# A minibinder interface with glycine cleavage system H protein

The target was a bacterial glycine cleavage system H protein.

Target sequence: MNFPADLKYTKDHEWIRVEGDVAYVGITDYAQGELGEIVYVDITTEGETVAKEEVFGTIEAVKTVSDLFMPVSGEVLEVNAELEDAPELVNEDAYGKGWLIKISLTDASELEELLSAEDYQKLIAK

Starting minibinder sequence: GRHVSEREIEQAARFIYERIKGKGLDMEVVYDLFEEWAEQNLLGVAESDMLGVYPKVIKRYHEIIREAEANQ

The predicted pose of the binder on its target:
């Protein structure tokens, strides 16, 4: 199970990768493994500003649905269009091709509240 | 084995929609309805084609919901 050191993590199993003025958001390798086969990703917040810890969409596995929570406040600039026809990319490449949204940050100080890879590993080991 | 047609995907999505429309989303119920439909309608389908069938049905199911809401 992989925990890239360059990411920040949430207690709800989202990751964020900051790249300059924008960031990419997805679910962790742990989360996709716990959900099982992903069959649908439902994100309709493109163009909206969503606050930290508010729901930005849902992810549907074979027998369950989970809410997706914003890691930090931001505007949803882009939803990963490849997931419309290939939701399994979330299972296959959670930290890469399985990204969910690209956002612009509205409060970069919120990143300080997120978990490091080490702290996230400790969280899911419990 | 045979391939699953677009008509069969539509029929499965409609079967599920008609049985749960107006009720909250419960993925266990959706999956059980899909299995019920598939047991009677997808005889002879190759396992490789089954790997892609359920997600396509779910995508179409969501499209049907959006179409119904747009026509209200």
């Amino acid at each position: 199970m992989n925990f890239p050191a360059d990411l920040k993590y949430t207690k709800d199993h989202e990751w964020i990768r900051v790249e300059g003025d924008v960031a990419y958001v997805g679910i962790t390798d742990y989360a996709q493994g716990e959900l099982g086969e992903i069959v649908y990703v439902d994100i309709t917040t493109e163009g909206e500003t969503v606050a930290k810890e508010e729901v930005f969409g849902t992810i549907e596995a074979v027998k369950t649905v989970s809410d997706l929570f914003m890691p930090v406040s931001g505007e949803v600039l882009e939803v990963n269009a490849e997931l419309e026809d290939a939701p399994e990319l979330v299972n296959e490449d959670a930290y890469g091709k399985g990204w969910l949204i690209k956002i612009s940050l509205t409060d970069a100080s919120e990143l300080e509240e997120l978990l490091s890879a080490e702290d996230y590993q400790k969280l899911i080991a419990k | 084995g045979r391939h699953v047609s677009e008509r069969e995907i539509e029929q499965a999505a409609r079967f599920i929609y008609e049985r749960i429309k107006g009720k909250g989303l419960d993925m266990e119920v959706v999956y059980d309805l899909f299995e019920e439909w598939a047991e009677q309608n997808l005889l002879g389908v190759a396992e490789s084609d089954m790997l892609g069938v359920y997600p396509k049905v779910i995508k179409r199911y969501h499209e049907i919901i959006r179409e119904a809401e747009a026509n209200q």

All structures and binding changes described here are computational predictions, not experimental observations.

## Helix 3 and the surface around target Y40

The first candidate combined the binder replacements K59→W and H62→L, and was predicted to bind far more weakly than the starting design, which remained the parent sequence. Both residues had rested against target Y40 from helix 3. K59 had also touched target E84 and formed a salt bridge with D85, while H62 had hydrogen-bonded to target E60. Neither new side chain could reproduce those polar bonds, and the candidate could not be placed reliably on the target.

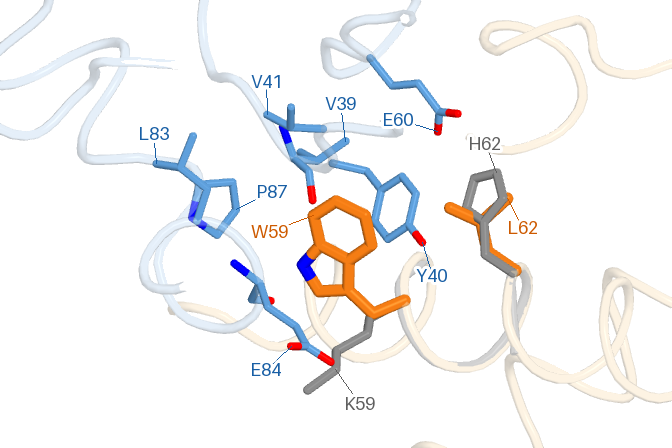
K59→W and H62→L, overlaid on the parent pose near target Y40, E60 and E84, with old side chains gray, new ones orange and target residues blue. Dashes in these pictures mark polar contacts in a single prediction; the description keeps to bonds found in a majority of the models.

With K59→Y and R66→L, the modelled interaction got weaker. Tyrosine lacked the charge to pair with target D85, and leucine could not replace the hydrogen bond from R66 to target Y40. Either loss might have contributed, but the new contacts were unresolved.

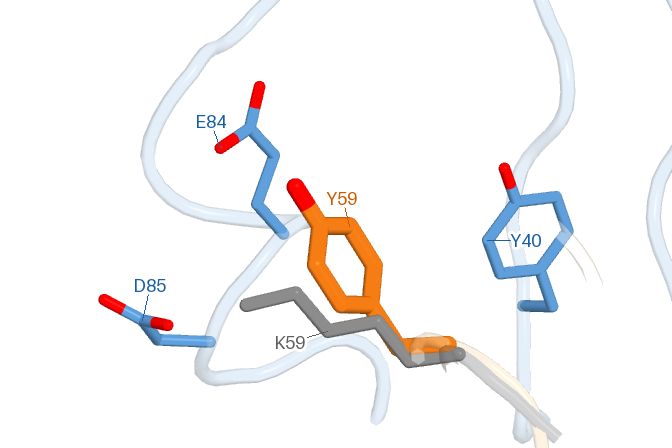
K59→Y beside target Y40, E84 and D85.

Pairing E28→R with K59→R gave a poorer predicted binder, with no dependable pose. Arginine preserved the charge at position 59 but reversed it at 28, where the helix 2 glutamate had lain against target K63. Repulsion from that lysine was one plausible cost.

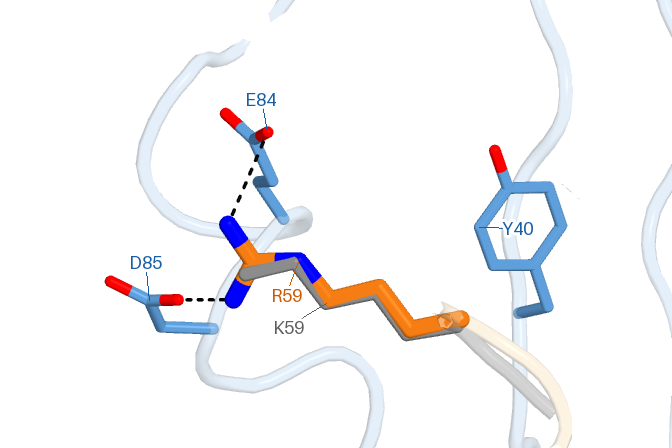
K59→R with target Y40, E84 and D85.

E28→R together with P55→W was also predicted to be damaging. Besides repeating the charge reversal, it put a bulky ring where a helix 3 proline had touched target V39. The binding arrangement was uncertain, and the two effects could not be separated.

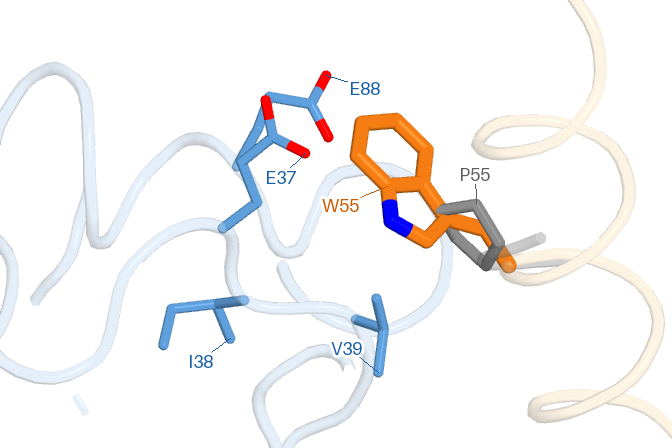
P55→W near target E37, V39 and E88.

Predicted binding was much weaker for D32→V with H62→L, and no reliable pose emerged. Binder D32, in helix 2, had made no lasting target contact, so suspicion fell mainly on the loss of the histidine's hydrogen bond to target E60.

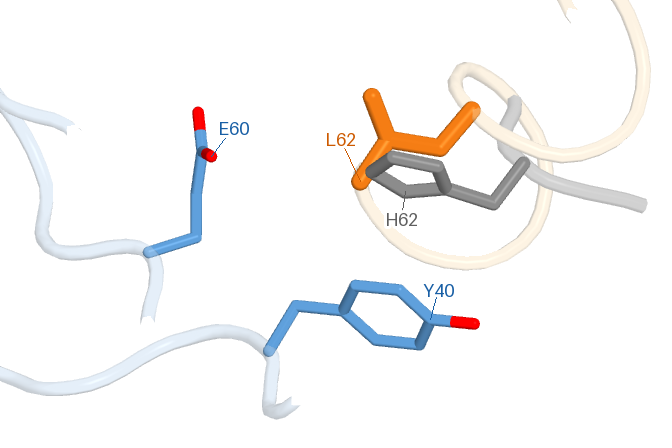
H62→L beside target Y40 and E60.

## Helix 2 and the target's E60–V65 segment

The combination of M27→E and L51→N was predicted to be severely damaging. From helix 2, M27 had nestled against target E60, K63, T64 and V65, whereas L51 in helix 3 had only grazed target E37. The new pose was unresolved, but glutamate would have brought negative charge near target E60 in place of a flexible, nonpolar chain.

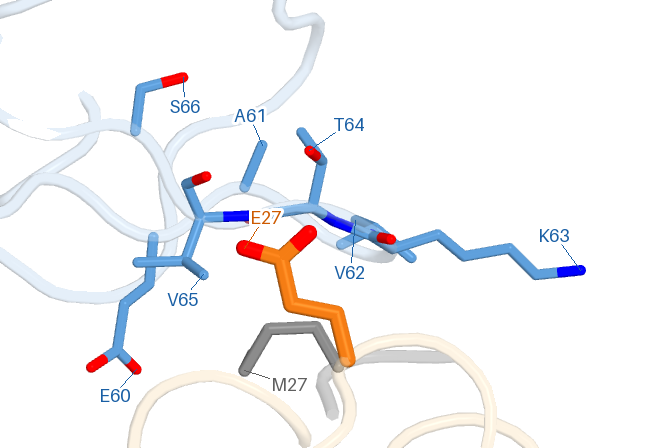
M27→E, overlaid on the parent pose along target E60 to S66.

A candidate carrying E28→M and K59→L was a far poorer predicted binder and had no well-defined placement. It removed an acid beside target K63 and a base beside target D85, probably sacrificing charge complementarity on both helices.

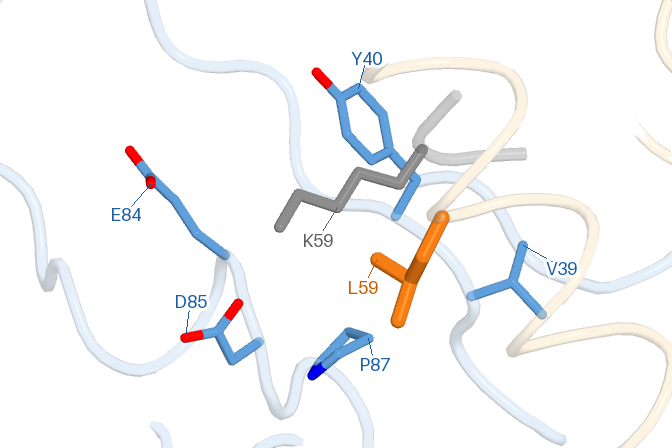
K59→L near target Y40, E84 and D85.

E28→D with K59→R weakened the modelled interaction. Both charges survived, but aspartate had less reach toward target K63, and arginine offered target D85 a broader head group. Geometry may therefore have mattered as well as charge, although no trustworthy pose showed how.

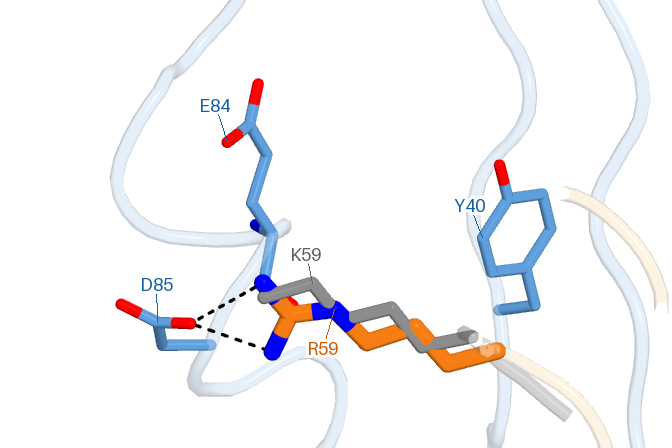
K59→R alongside target Y40, E84 and D85.

With M27→L and H62→Y, the binder was expected to bind much more weakly. Branched leucine might not have followed methionine's path along target K63 and T64, and the larger tyrosine might not have fitted between target Y40 and E60. An uncertain pose left both explanations open.

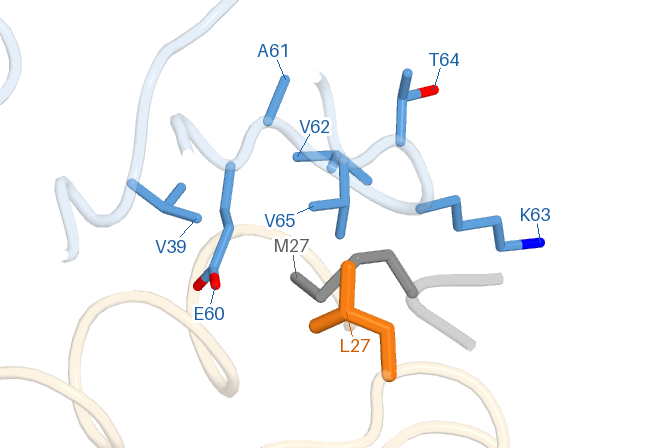
M27→L against target E60, K63, T64 and V65.

Predicted binding fell sharply with M27→H and Y54→M. A rigid, polar ring replaced the pliable methionine, while helix 3 lost the aromatic ring that had covered target V39 and V62. Poorer nonpolar packing was a reasonable inference, though the new contacts could not be established.

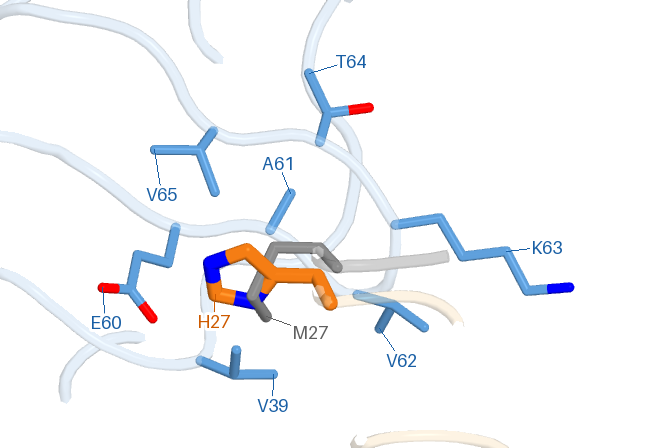
M27→H near target E60, K63, T64 and V65.

Y31→Q and R66→A together made the modelled interaction far weaker, leaving the pose in doubt. Glutamine offered less nonpolar surface than the helix 2 tyrosine that had leaned on target V62 and K63, and alanine could not hydrogen-bond to target Y40.

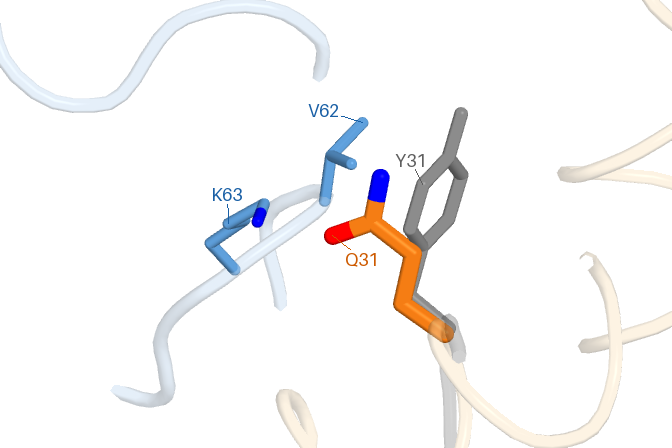
Y31→Q beside target V62 and K63.

## Contacts near target E37, V39 and E60

L25→M with L51→Q was predicted to be tolerated, with about the same binding, and the parent sequence was kept. In the loop before helix 2, methionine merely brushed target E60, where leucine had sat more closely. Glutamine gave up the faint contact with target E37. Neither leucine contact appeared essential.

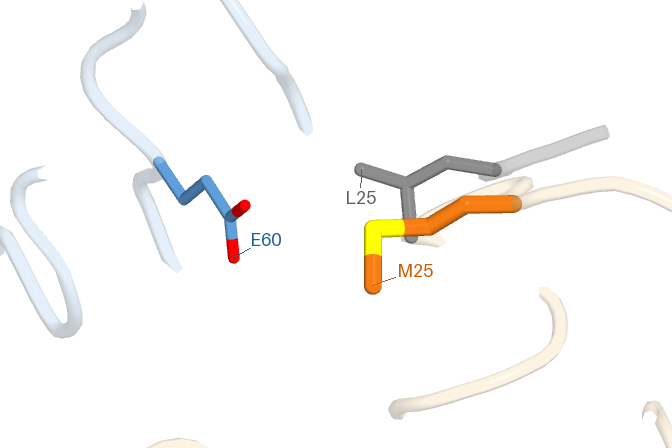
L25→M next to target E60.

Predicted binding was likewise essentially unchanged by D32→E with P55→Y, and this pair was not retained. Position 32 stayed clear of the target, and tyrosine touched target V39 as proline had. Binder L51 settled against target E37, while K59 lost contact with target Y40. Position 55 could thus accommodate a large ring, which here found no new partner.

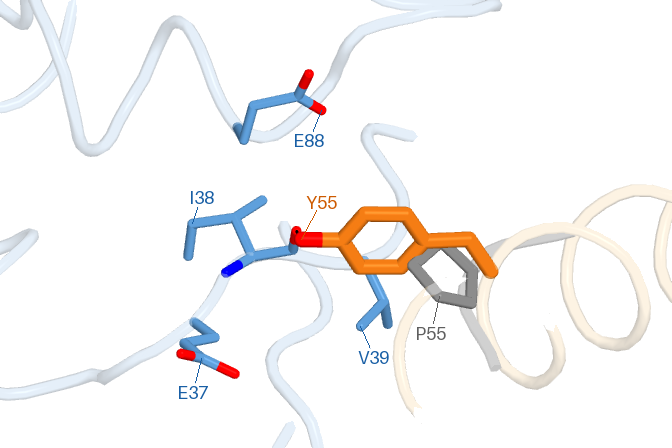
P55→Y near target E37, V39 and E88.

The candidate with M27→Q and E28→D was predicted to bind more weakly and could not be positioned with confidence. Glutamine resembled methionine in length but was polar, and aspartate shortened the neighbouring acid. Both could have loosened the fit around target K63.

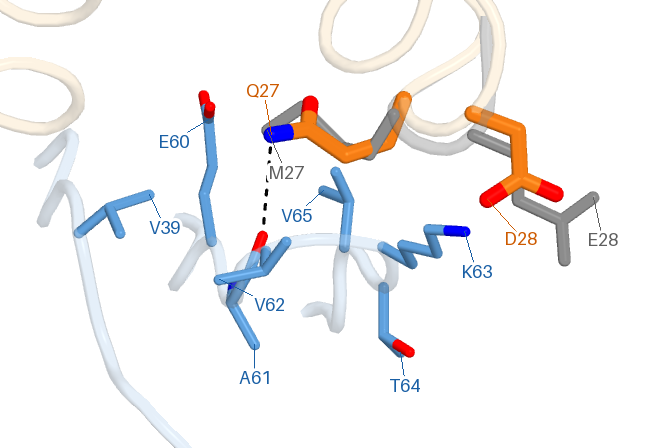
M27→Q and E28→D along target E60 to V65.

For M27→R with K59→Y, predicted binding was far weaker. A long, charged side chain replaced methionine against target E60–V65, and the charge that had paired with target D85 disappeared. Without a reliable pose, neither replacement could be singled out.

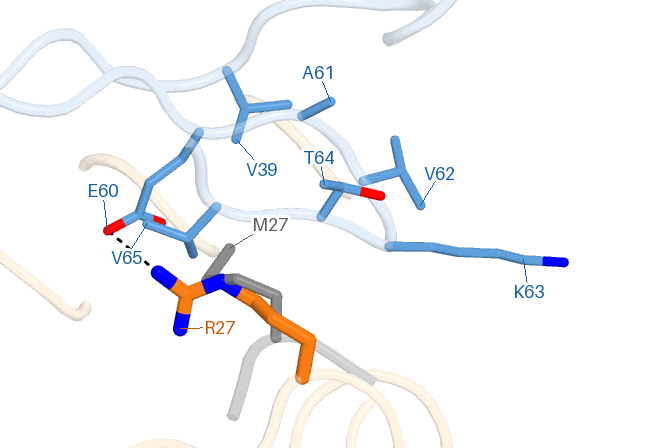
M27→R near target E60, K63, T64 and V65.

L25→K with P55→R gave a far better predicted binder, which became the parent sequence. Where proline had touched only target V39, arginine kept that contact, formed salt bridges with target E37 and E88, hydrogen-bonded to the I38 backbone and lay against P87 and E88. Its long stem and positive tip suited a nonpolar patch bordered by acids.

Binder K25 did not keep the leucine's contact with target E60 in this model. Binder L51 moved against target E37, and K59 drew away from target Y40. The contacts suggested that R55 supplied most of the gain, although it was not tested alone.

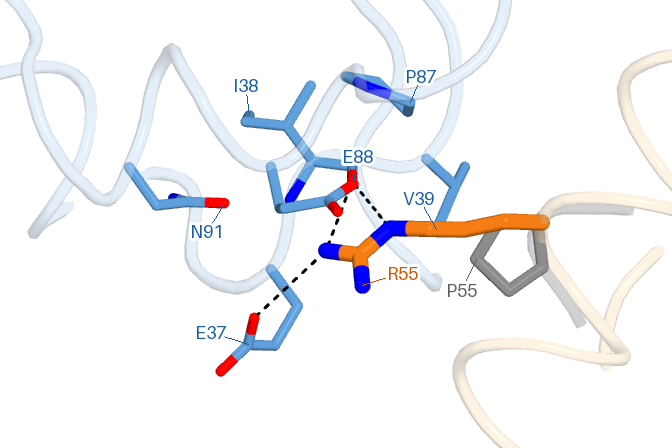
P55→R among target E37, I38, V39, P87 and E88.

Adding V29→I and Y61→L was predicted to be advantageous, and the candidate became the next parent sequence. Neither position, in helices 2 and 3 respectively, touched the target steadily before or after. Elsewhere, binder Y54 gained a hydrogen bond to the backbone of target V62, and binder H62 came against target D42. A shift in the binder's own helix packing may have been responsible.

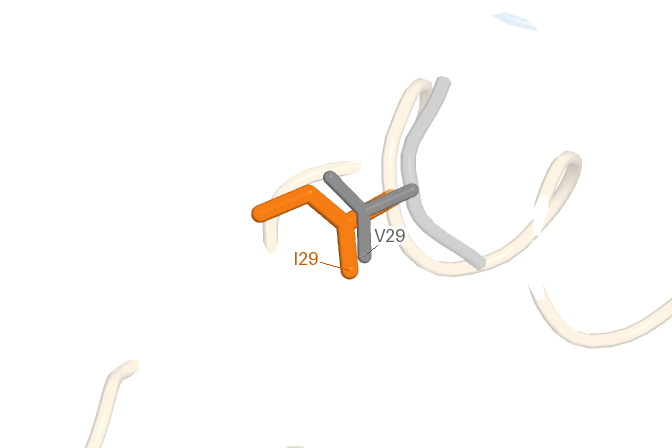
V29→I, with no target residue close enough to be drawn.

E8→D with the reversion R55→P made the modelled interaction much weaker, and the parent sequence stood. Position 8, in helix 1, had no persistent target contact in either form. Proline retained only the contact with target V39, losing both salt bridges, the I38 hydrogen bond and the contact with P87. Binder L51 also left target E37, and Y54 lost its backbone hydrogen bond. This supported a major role for R55, though E8→D could have contributed.

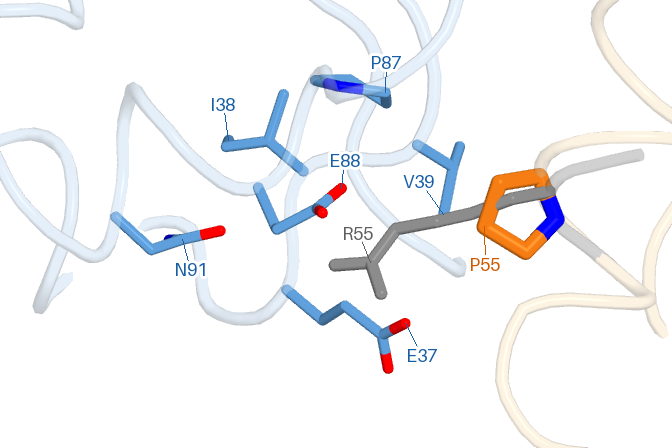
R55→P beside target E37, I38, V39, P87 and E88.

## The interface as a whole

The best design carried L25→K, V29→I, P55→R and Y61→L, and was predicted to bind far more tightly than the starting design.

Final sequence: GRHVSEREIEQAARFIYERIKGKGKDMEIVYDLFEEWAEQNLLGVAESDMLGVYRKVIKRLHEIIREAEANQ

Its interface was modelled with confidence. In this model, binder K25 formed a salt bridge with target E60, which had not been evident when the lysine was introduced, and K59 again touched target Y40. Binder E63 lay close to target E84, a potentially unfavorable pairing of like charges.

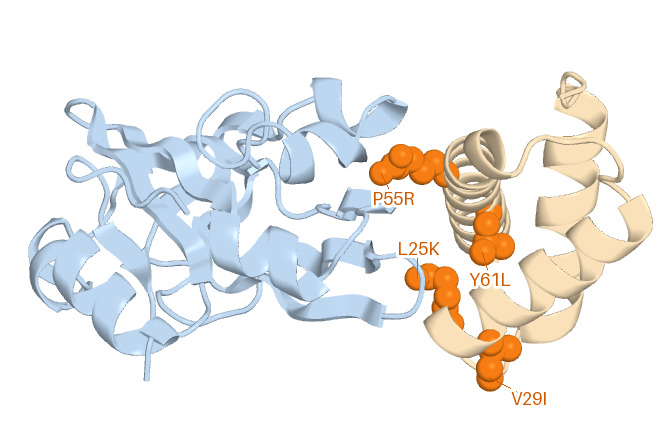
The final complex, with the target pale blue, the binder pale orange and side chains that differ from the start as orange spheres.

The predictions favored a nonpolar centre surrounded by well-placed charges and hydrogen bonds. At the centre, binder Y31, Y54 and I58 together covered target V39, Y40, V62 and K63, while flexible M27 fitted against target E60, K63 and T64. Around them, the favored side chains were arginine at 55 for target E37 and E88, lysine at 59 for D85, histidine at 62 for E60, arginine at 66 for Y40, and glutamate at 28 beside K63. Positions 25 and 51 were more permissive, and the aliphatic pair I29 and L61 appeared to help indirectly.

The predictions argued against returning to proline at 55, exchanging the polar side chains facing the target for hydrophobic ones, or giving up Y31 or Y54. Every candidate that altered M27, E28, K59 or H62 was a poorer predicted binder, even when the chemistry was conserved. Because replacements always came in pairs, these preferences were better supported as a pattern than at any single position.